Target, a bacterial LexA repressor DNA-binding domain-containing protein: MRLASGNRRFRQSHVSLYSAILMYHDRASCQNPFRVSRRELMKHSAIRSYATYHKCMGELIANGLIEYEPSYHPNLASRVTLLNNNGEL

Starting binder, an 84-residue minibinder: ESRHWNTFEATFRRVYGPELPPPVREALREARRFLERAERRGSYRPFVDDIRRALRRAGGQPEPVRRALRRLLRMARFLERNFQ

Computed backbone of the complex, before any changes:
């Protein structure tokens, strides 16, 4: 169980990043998946370090909060899927 | 003072602009009270429960209010799962 709980301590950067993801989901008219760039997410979460951003994003993915599909086109942002929204009234 | 609340409120201002519509502002003010009470109790479960209840009662509210409450519910569940 410790592997499953390792790095489960989220910090304020995770709150900020998740909040930015929710902001862009609202801006995409709540479409799922939606497109948002790393630059936009770092700007609006106030995460200045790519290493911190990458770690936080990976931890959100590992905990089943989002899915992330990178884009290989320079003019097309990656796709994010916001998970776990069907079990609550 | 809740750092989580400041983060949540900033998100809503970025979505709705710096001047929140009055019904959204009122909903956020109430949600802030729920969060502060939950933090005094040391558990985010009451915050989740309070937001869930507010959303159930919001059937007659404008869509921006209901959307804000749904976002608060996602954030409340996020806190409950990860910050207790």
């Amino acid at each position: 169980m410790r592997l499953a709980s390792g790095n489960r301590r989220f910090r304020q950067s995770h709150v900020s990043l998740y909040s930015a993801i929710l902001m862009y989901h609202d801006r995409a008219s709540c479409q799922n998946p939606f497109r948002v760039s790393r630059r936009e997410l770092m700007k609006h979460s106030a995460i200045r370090s790519y290493a911190t951003y990458h770690k936080c994003m990976g931890e959100l993915i590992a905990n089943g909060l989002i899915e992330y599909e990178p884009s290989y086109h320079p003019n097309l942002a990656s796709r994010v899927t916001l998970l776990n929204n069907n079990g609550e009234l | 003072e809740s750092r989580h609340w400041n983060t949540f409120e900033a998100t809503f201002r970025r979505v709705y602009g710096p001047e929140l519509p009055p019904p959204v502002r009122e909903a956020l003010r109430e949600a802030r009270r729920f969060l502060e009470r939950a933090e005094r109790r040391g558990s985010y479960r009451p915050f989740v429960d309070d937001i869930r209840r507010a959303l159930r009662r919001a059937g007659g509210q404008p869509e921006p209010v209901r959307r804000a409450l749904r976002r608060l519910l996602r954030m409340a569940r996020f806190l409950e799962r990860n910050f207790q």

The site centers on a helical stretch of the target running from Arg11 to Asp26. The binder's first helix lies along target Gln12, Ser19 and Met23, while its fourth covers target Val15, Tyr18 and Leu22 and reaches Leu65 and Leu82. All structures here are computed, and each change's effect is judged from how a model rates the interface, with nothing measured. Every round changes the template, the best binder so far.

What do Arg3Phe and Arg14Met do together? Binder Arg3 rests on target Gln12, while Arg14 touches target Met23 and His44 and hydrogen-bonds to the His44 backbone.

Prediction: The pair is expected to diminish binding and is dropped. Phe3 only grazes Gln12. Met14 keeps its neighbors and adds target Tyr24, but cannot donate the hydrogen bond. Either change could be responsible.

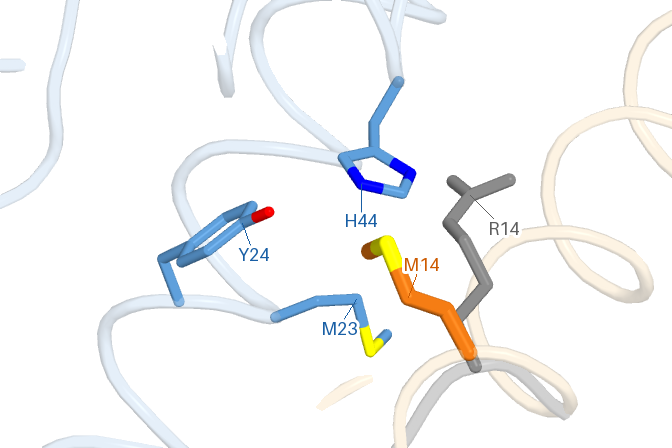
Arg14Met beside target Met23, Tyr24 and His44, with the old side chain in gray, the new one in orange and target residues in blue. Each close-up shows one of several predicted models, with close polar atoms joined by dashes; the description keeps to bonds found in a majority of the models.

How does Met75His fare? Binder Met75 sits in the fourth helix, against target Ser19 and Leu22.

Prediction: It is predicted to be highly deleterious and is discarded. The model can no longer place the binder with confidence, so there are no new contacts to read. A polar ring probably suits this largely greasy spot poorly.

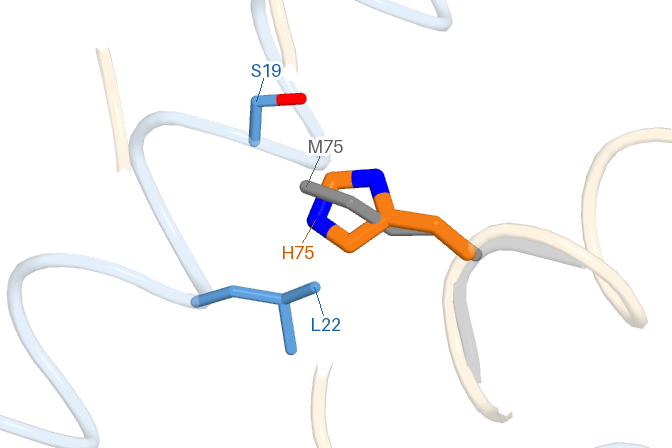
Met75His with target Ser19 and Leu22.

What about Asn82Met? Near the end of the fourth helix, binder Asn82 touches target Phe10.

Prediction: The change is predicted to boost binding and enters the template. The binder shifts, and Met82 meets target His14, Glu59, Leu60, Asn63 and Leu65. A longer nonpolar side chain plausibly suits those leucines, though the shift also costs contacts elsewhere.

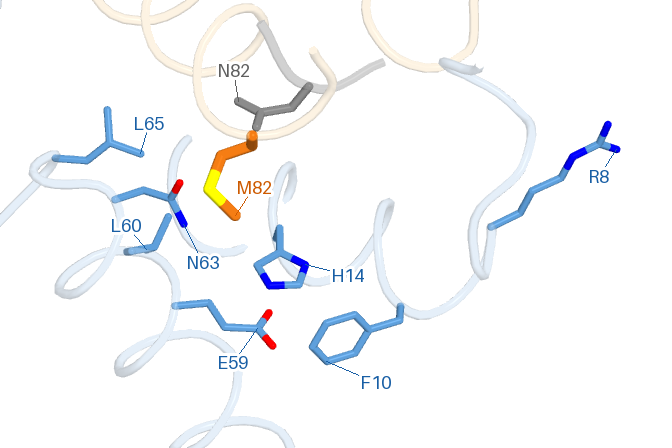
Asn82Met among target Phe10, His14, Glu59, Leu60, Asn63 and Leu65.

Next door, what does Phe83Ala do? The binder's Phe83 ring lies against target Arg11 and Val15.

Prediction: This is predicted to be very harmful, so phenylalanine stays. Ala83 has no lasting contact with the target, and the binder moves. A methyl group seems too small to replace the ring that anchors this end of the helix.

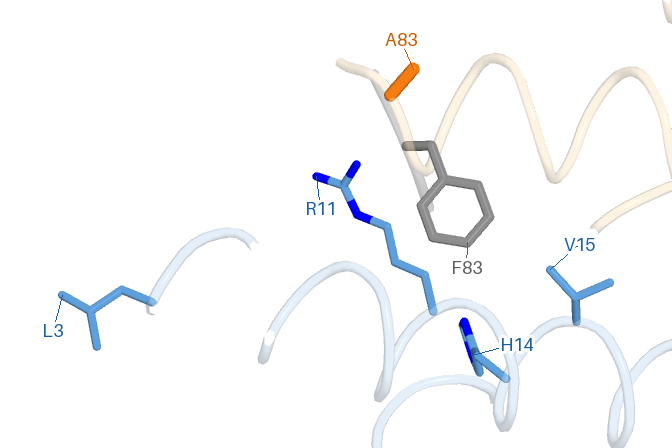
Phe83Ala near target Arg11, His14 and Val15.

What follows from Arg3Glu with Arg74Trp? Binder Arg3 now lies against the like-charged target Arg8. Arg74 touches target Leu22 and Leu82 and hydrogen-bonds to the Leu83 backbone.

Prediction: The pair is predicted to be beneficial, and both changes carry forward. The binder settles differently, with Glu3 on target Gln12 and Trp74 across target Leu22, Leu82, Leu83 and Asn84. Binder His4 regains a hydrogen bond to Gln12. Relief of charge repulsion, broader packing or both could explain the gain.

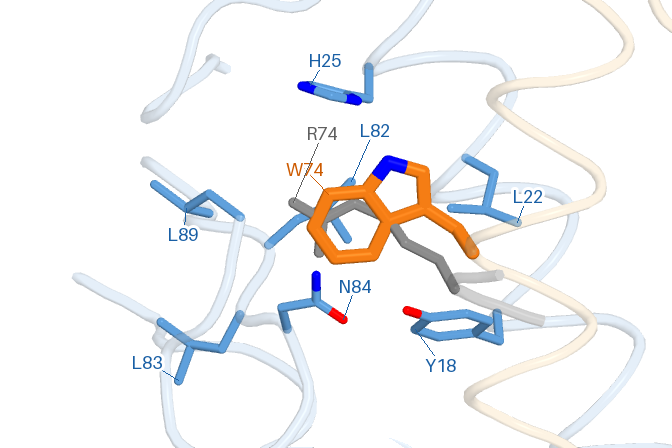
Arg74Trp with target Tyr18, Leu22, Leu82, Leu83 and Asn84.

Does Glu3Asp make a difference? It shortens the binder side chain resting on target Gln12 while keeping its charge.

Prediction: The change is predicted to be neutral, and Glu3 remains. Asp3 hardly reaches Gln12, suggesting that this contact contributes little.

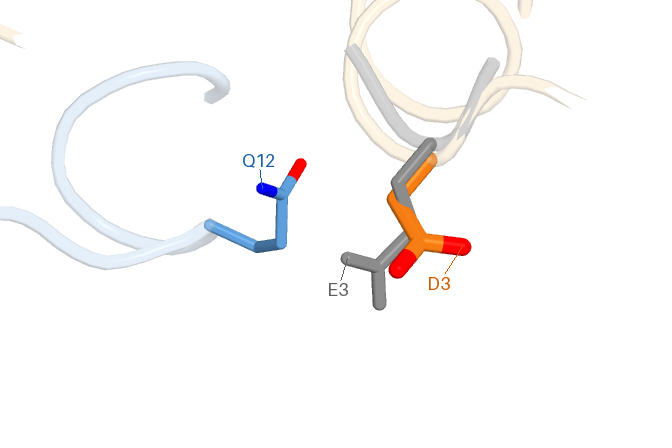
Glu3Asp beside target Gln12.

How do His4Leu and Arg67Asn work out? Binder His4 hydrogen-bonds to target Gln12, and Arg67 forms a salt bridge with target Asp26.

Prediction: Together they are predicted to be harmful, and neither is kept. Leu4 leans on target Arg11, while Asn67 makes no consistent contact. Losing the polar links is the likely cost, though their shares cannot be separated.

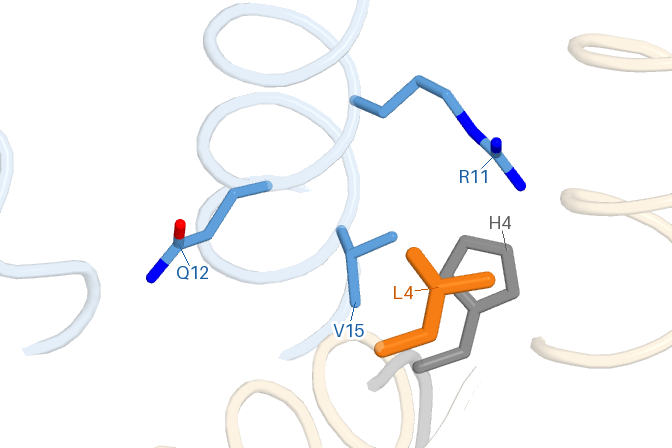
His4Leu with target Arg11, Gln12 and Val15.

What happens with Arg71Ile? Binder Arg71 lies over target Leu22, Met23 and Asp26, forming a salt bridge with the aspartate.

Prediction: Isoleucine is expected to boost binding and joins the template. It touches the same residues, and its compact, branched shape may fit Leu22 and Met23 better. Binder Arg70 takes over the bridge to Asp26, and binder Arg52 pairs with target Glu88.

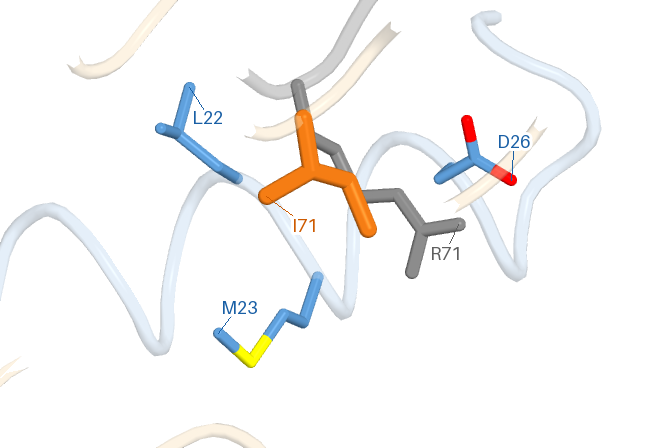
Arg71Ile against target Leu22, Met23 and Asp26.

What does adding a hydroxyl through Phe12Tyr do? Binder Phe12, in the first helix, contacts target Met23.

Prediction: It is predicted to be harmless but no improvement, so the template stands. Tyr12 also rests on Met23, presumably through the ring the two residues share.

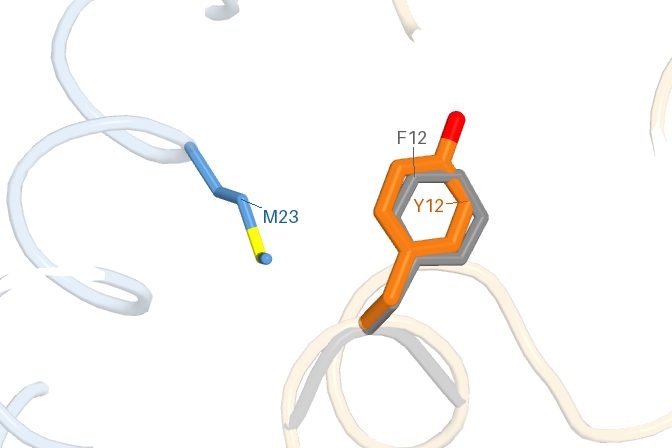
Phe12Tyr beside target Met23.

And Arg52Asn with Trp74Asn? Arg52, in the binder's third helix, bridges to target Glu88, while Trp74 covers target Leu22 and Leu82 through Asn84.

Prediction: The combination is predicted to be neutral and is not adopted. Asn52 just brushes target Leu89, and Asn74 retains only Leu22. Apparently neither the salt bridge nor the large ring is essential in this template.

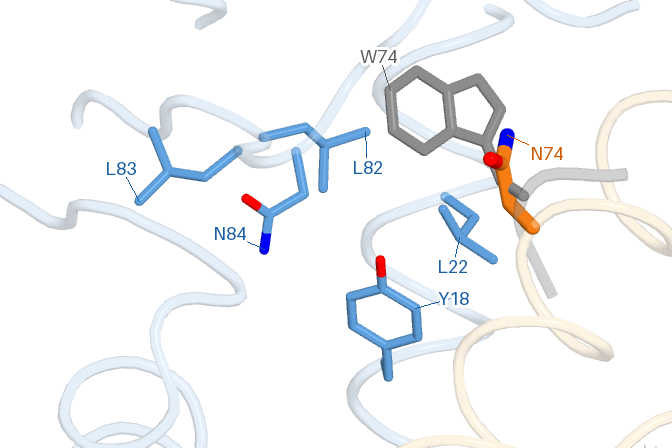
Trp74Asn with target Tyr18, Leu22, Leu82, Leu83 and Asn84.

What comes of Phe78Tyr? Binder Phe78 nestles among target His14, Val15, Tyr18 and Leu65.

Prediction: Modelled binding is about unchanged, and Phe78 stays. Tyr78 keeps those neighbors and adds hydrogen bonds to His14 and the Val15 backbone. These may only repay the cost of taking the hydroxyl out of water.

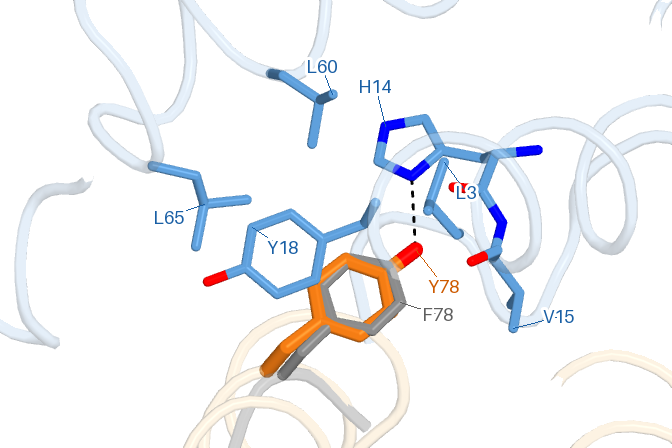
Phe78Tyr among target His14, Val15, Tyr18, Leu60 and Leu65.

What about the opposite swap, Tyr16Phe? Binder Tyr16 touches target Met23.

Prediction: This is predicted to be neutral and is set aside. Phe16 holds on to Met23 and also meets target Arg27, so the hydroxyl seems dispensable.

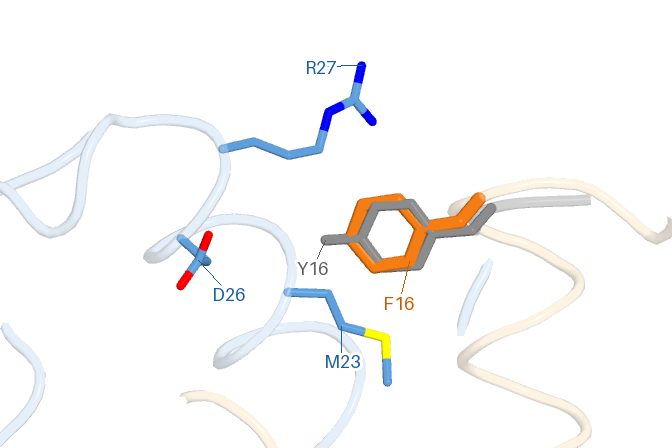
Tyr16Phe near target Met23, Asp26 and Arg27.

How does the charge reversal Arg77Glu play out? Binder Arg77 only skims target Asn84 and Glu88.

Prediction: The reversal is predicted to be harmless, without earning a place in the template. Glu77 has no stable target contact, and binder Arg52 loses its bridge to Glu88. This edge of the site probably matters little.

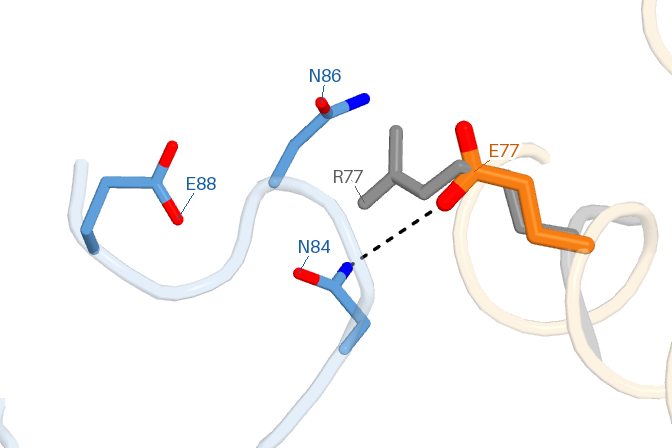
Arg77Glu near target Asn84, Asn86 and Glu88.

What do Trp74Val and Leu79Ile bring? Binder Trp74 spans target Leu22 and Leu82 through Asn84, whereas Leu79 has no regular contact with the target.

Prediction: The pair is expected to be neutral, leaving the template as it is. Val74 touches target Tyr18, Leu22 and Gly87, and Ile79 stays out of the interface. Position 74 again appears tolerant, with Leu22 the partner common to every variant.

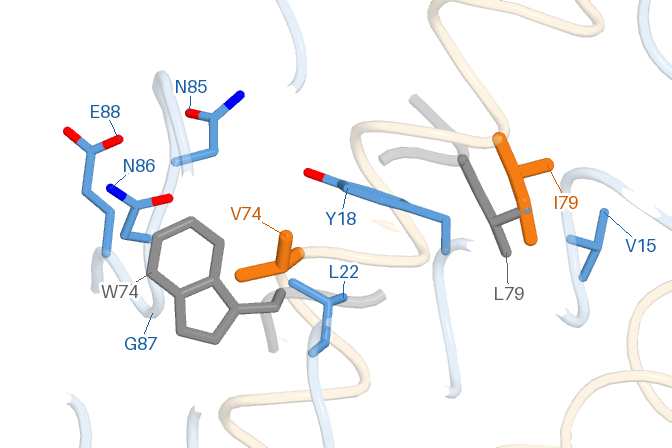
Trp74Val with target Tyr18, Leu22 and Gly87.

What if Met82Asn restores the starting residue? Binder Met82 currently lies against target Asn63 and Leu65.

Prediction: The reversion is predicted to be neutral, and Met82 is retained. Asn82 returns to target Phe10, and binder Arg81 loses its hydrogen bond to the Asn63 backbone. Methionine's earlier advantage may depend on the surrounding sequence; the contacts do not explain why it fades.

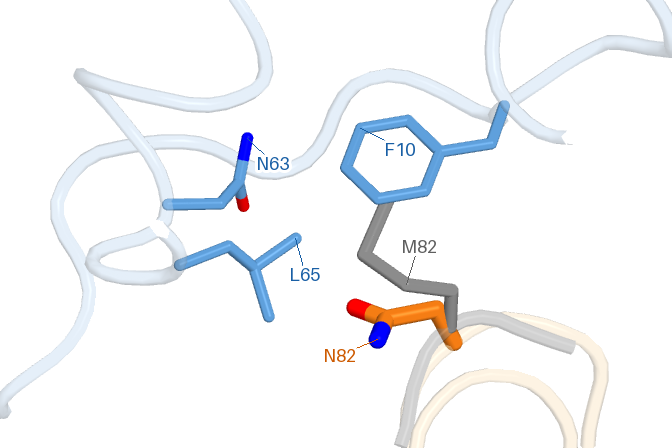
Met82Asn with target Phe10, Asn63 and Leu65.

How does Phe78Tyr behave alongside Ile71Met? Binder Ile71 touches target Leu22, Met23 and Asp26, and Phe78 sits among target His14, Val15, Tyr18 and Leu65.

Prediction: The combination is predicted to diminish binding and is rejected. Tyr78 keeps its pocket, but Met71 lets go of Met23, and the binder shifts, breaking its His4 hydrogen bond to target Gln12. Since Tyr78 alone is neutral, suspicion falls on Met71 or the pairing. Nonpolar character alone may not suffice at 71.

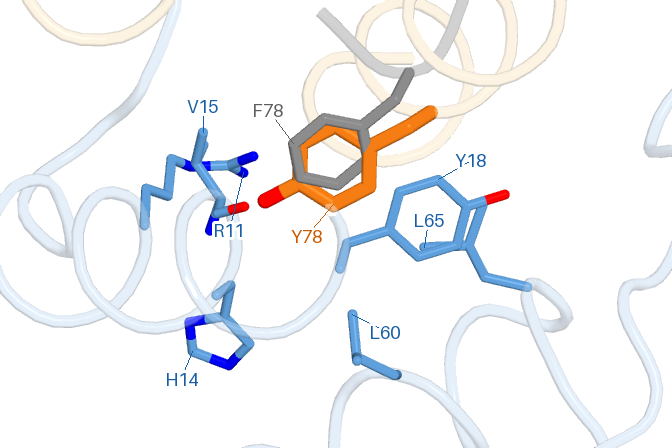
Phe78Tyr surrounded by target His14, Val15, Tyr18, Leu60 and Leu65.

What is the effect of Met75Phe? Binder Met75 now contacts target Val15, Ser19 and Leu22.

Prediction: The swap is predicted to be neutral, so methionine stays. Phe75 touches only Val15. Its tolerance suggests that histidine's trouble here comes from polarity more than from having a ring.

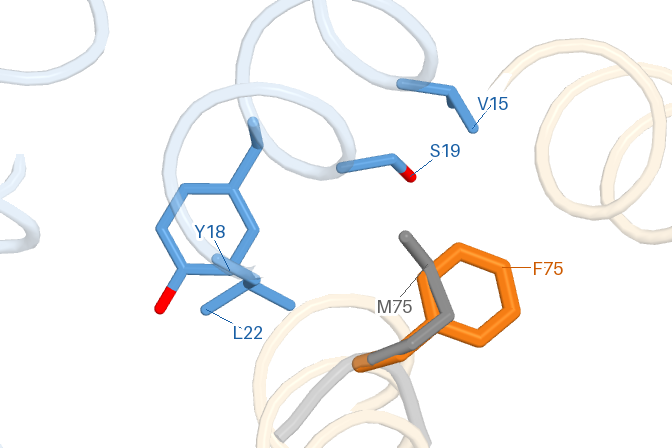
Met75Phe with target Val15, Tyr18, Ser19 and Leu22.

The best design overall is the template from the Arg71Ile round, carrying Arg3Glu, Arg71Ile, Arg74Trp and Asn82Met. It has a confidently modelled interface and is predicted to bind far better than the start.

Final binder: ESEHWNTFEATFRRVYGPELPPPVREALREARRFLERAERRGSYRPFVDDIRRALRRAGGQPEPVRRALRILLWMARFLERMFQ

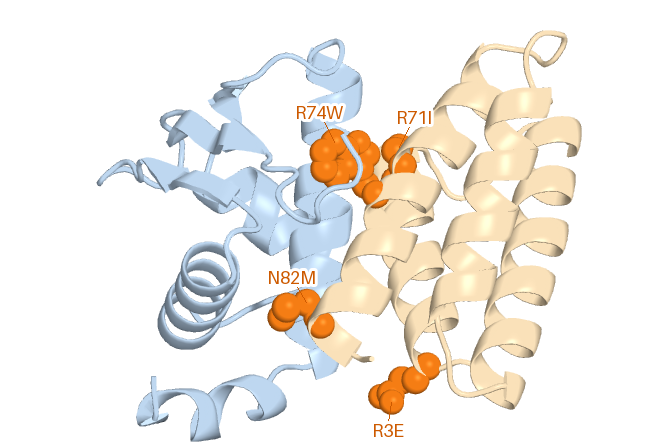
The final complex, with the target in pale blue, the binder in pale orange and side chains that differ from the start as orange spheres.

For this target, the predictions favor a nonpolar face on the binder's fourth helix: compact isoleucine at 71 over target Leu22 and Met23, methionine or phenylalanine at 75 near target Val15, an aromatic ring at 78 beside target Tyr18, and phenylalanine at 83 against target Arg11 and Val15. Binder positions 12 and 16 accept either phenylalanine or tyrosine on target Met23, and 74, 77 and 82 appear forgiving in the later templates.

Around that core, the predictions lean toward keeping binder His4 on target Gln12, Arg14 on the target His44 backbone and Arg67 on target Asp26, with an acidic residue at 3, though the evidence for these comes mainly from paired changes. They argue most strongly against putting polar histidine at binder position 75 or shrinking Phe83 to alanine.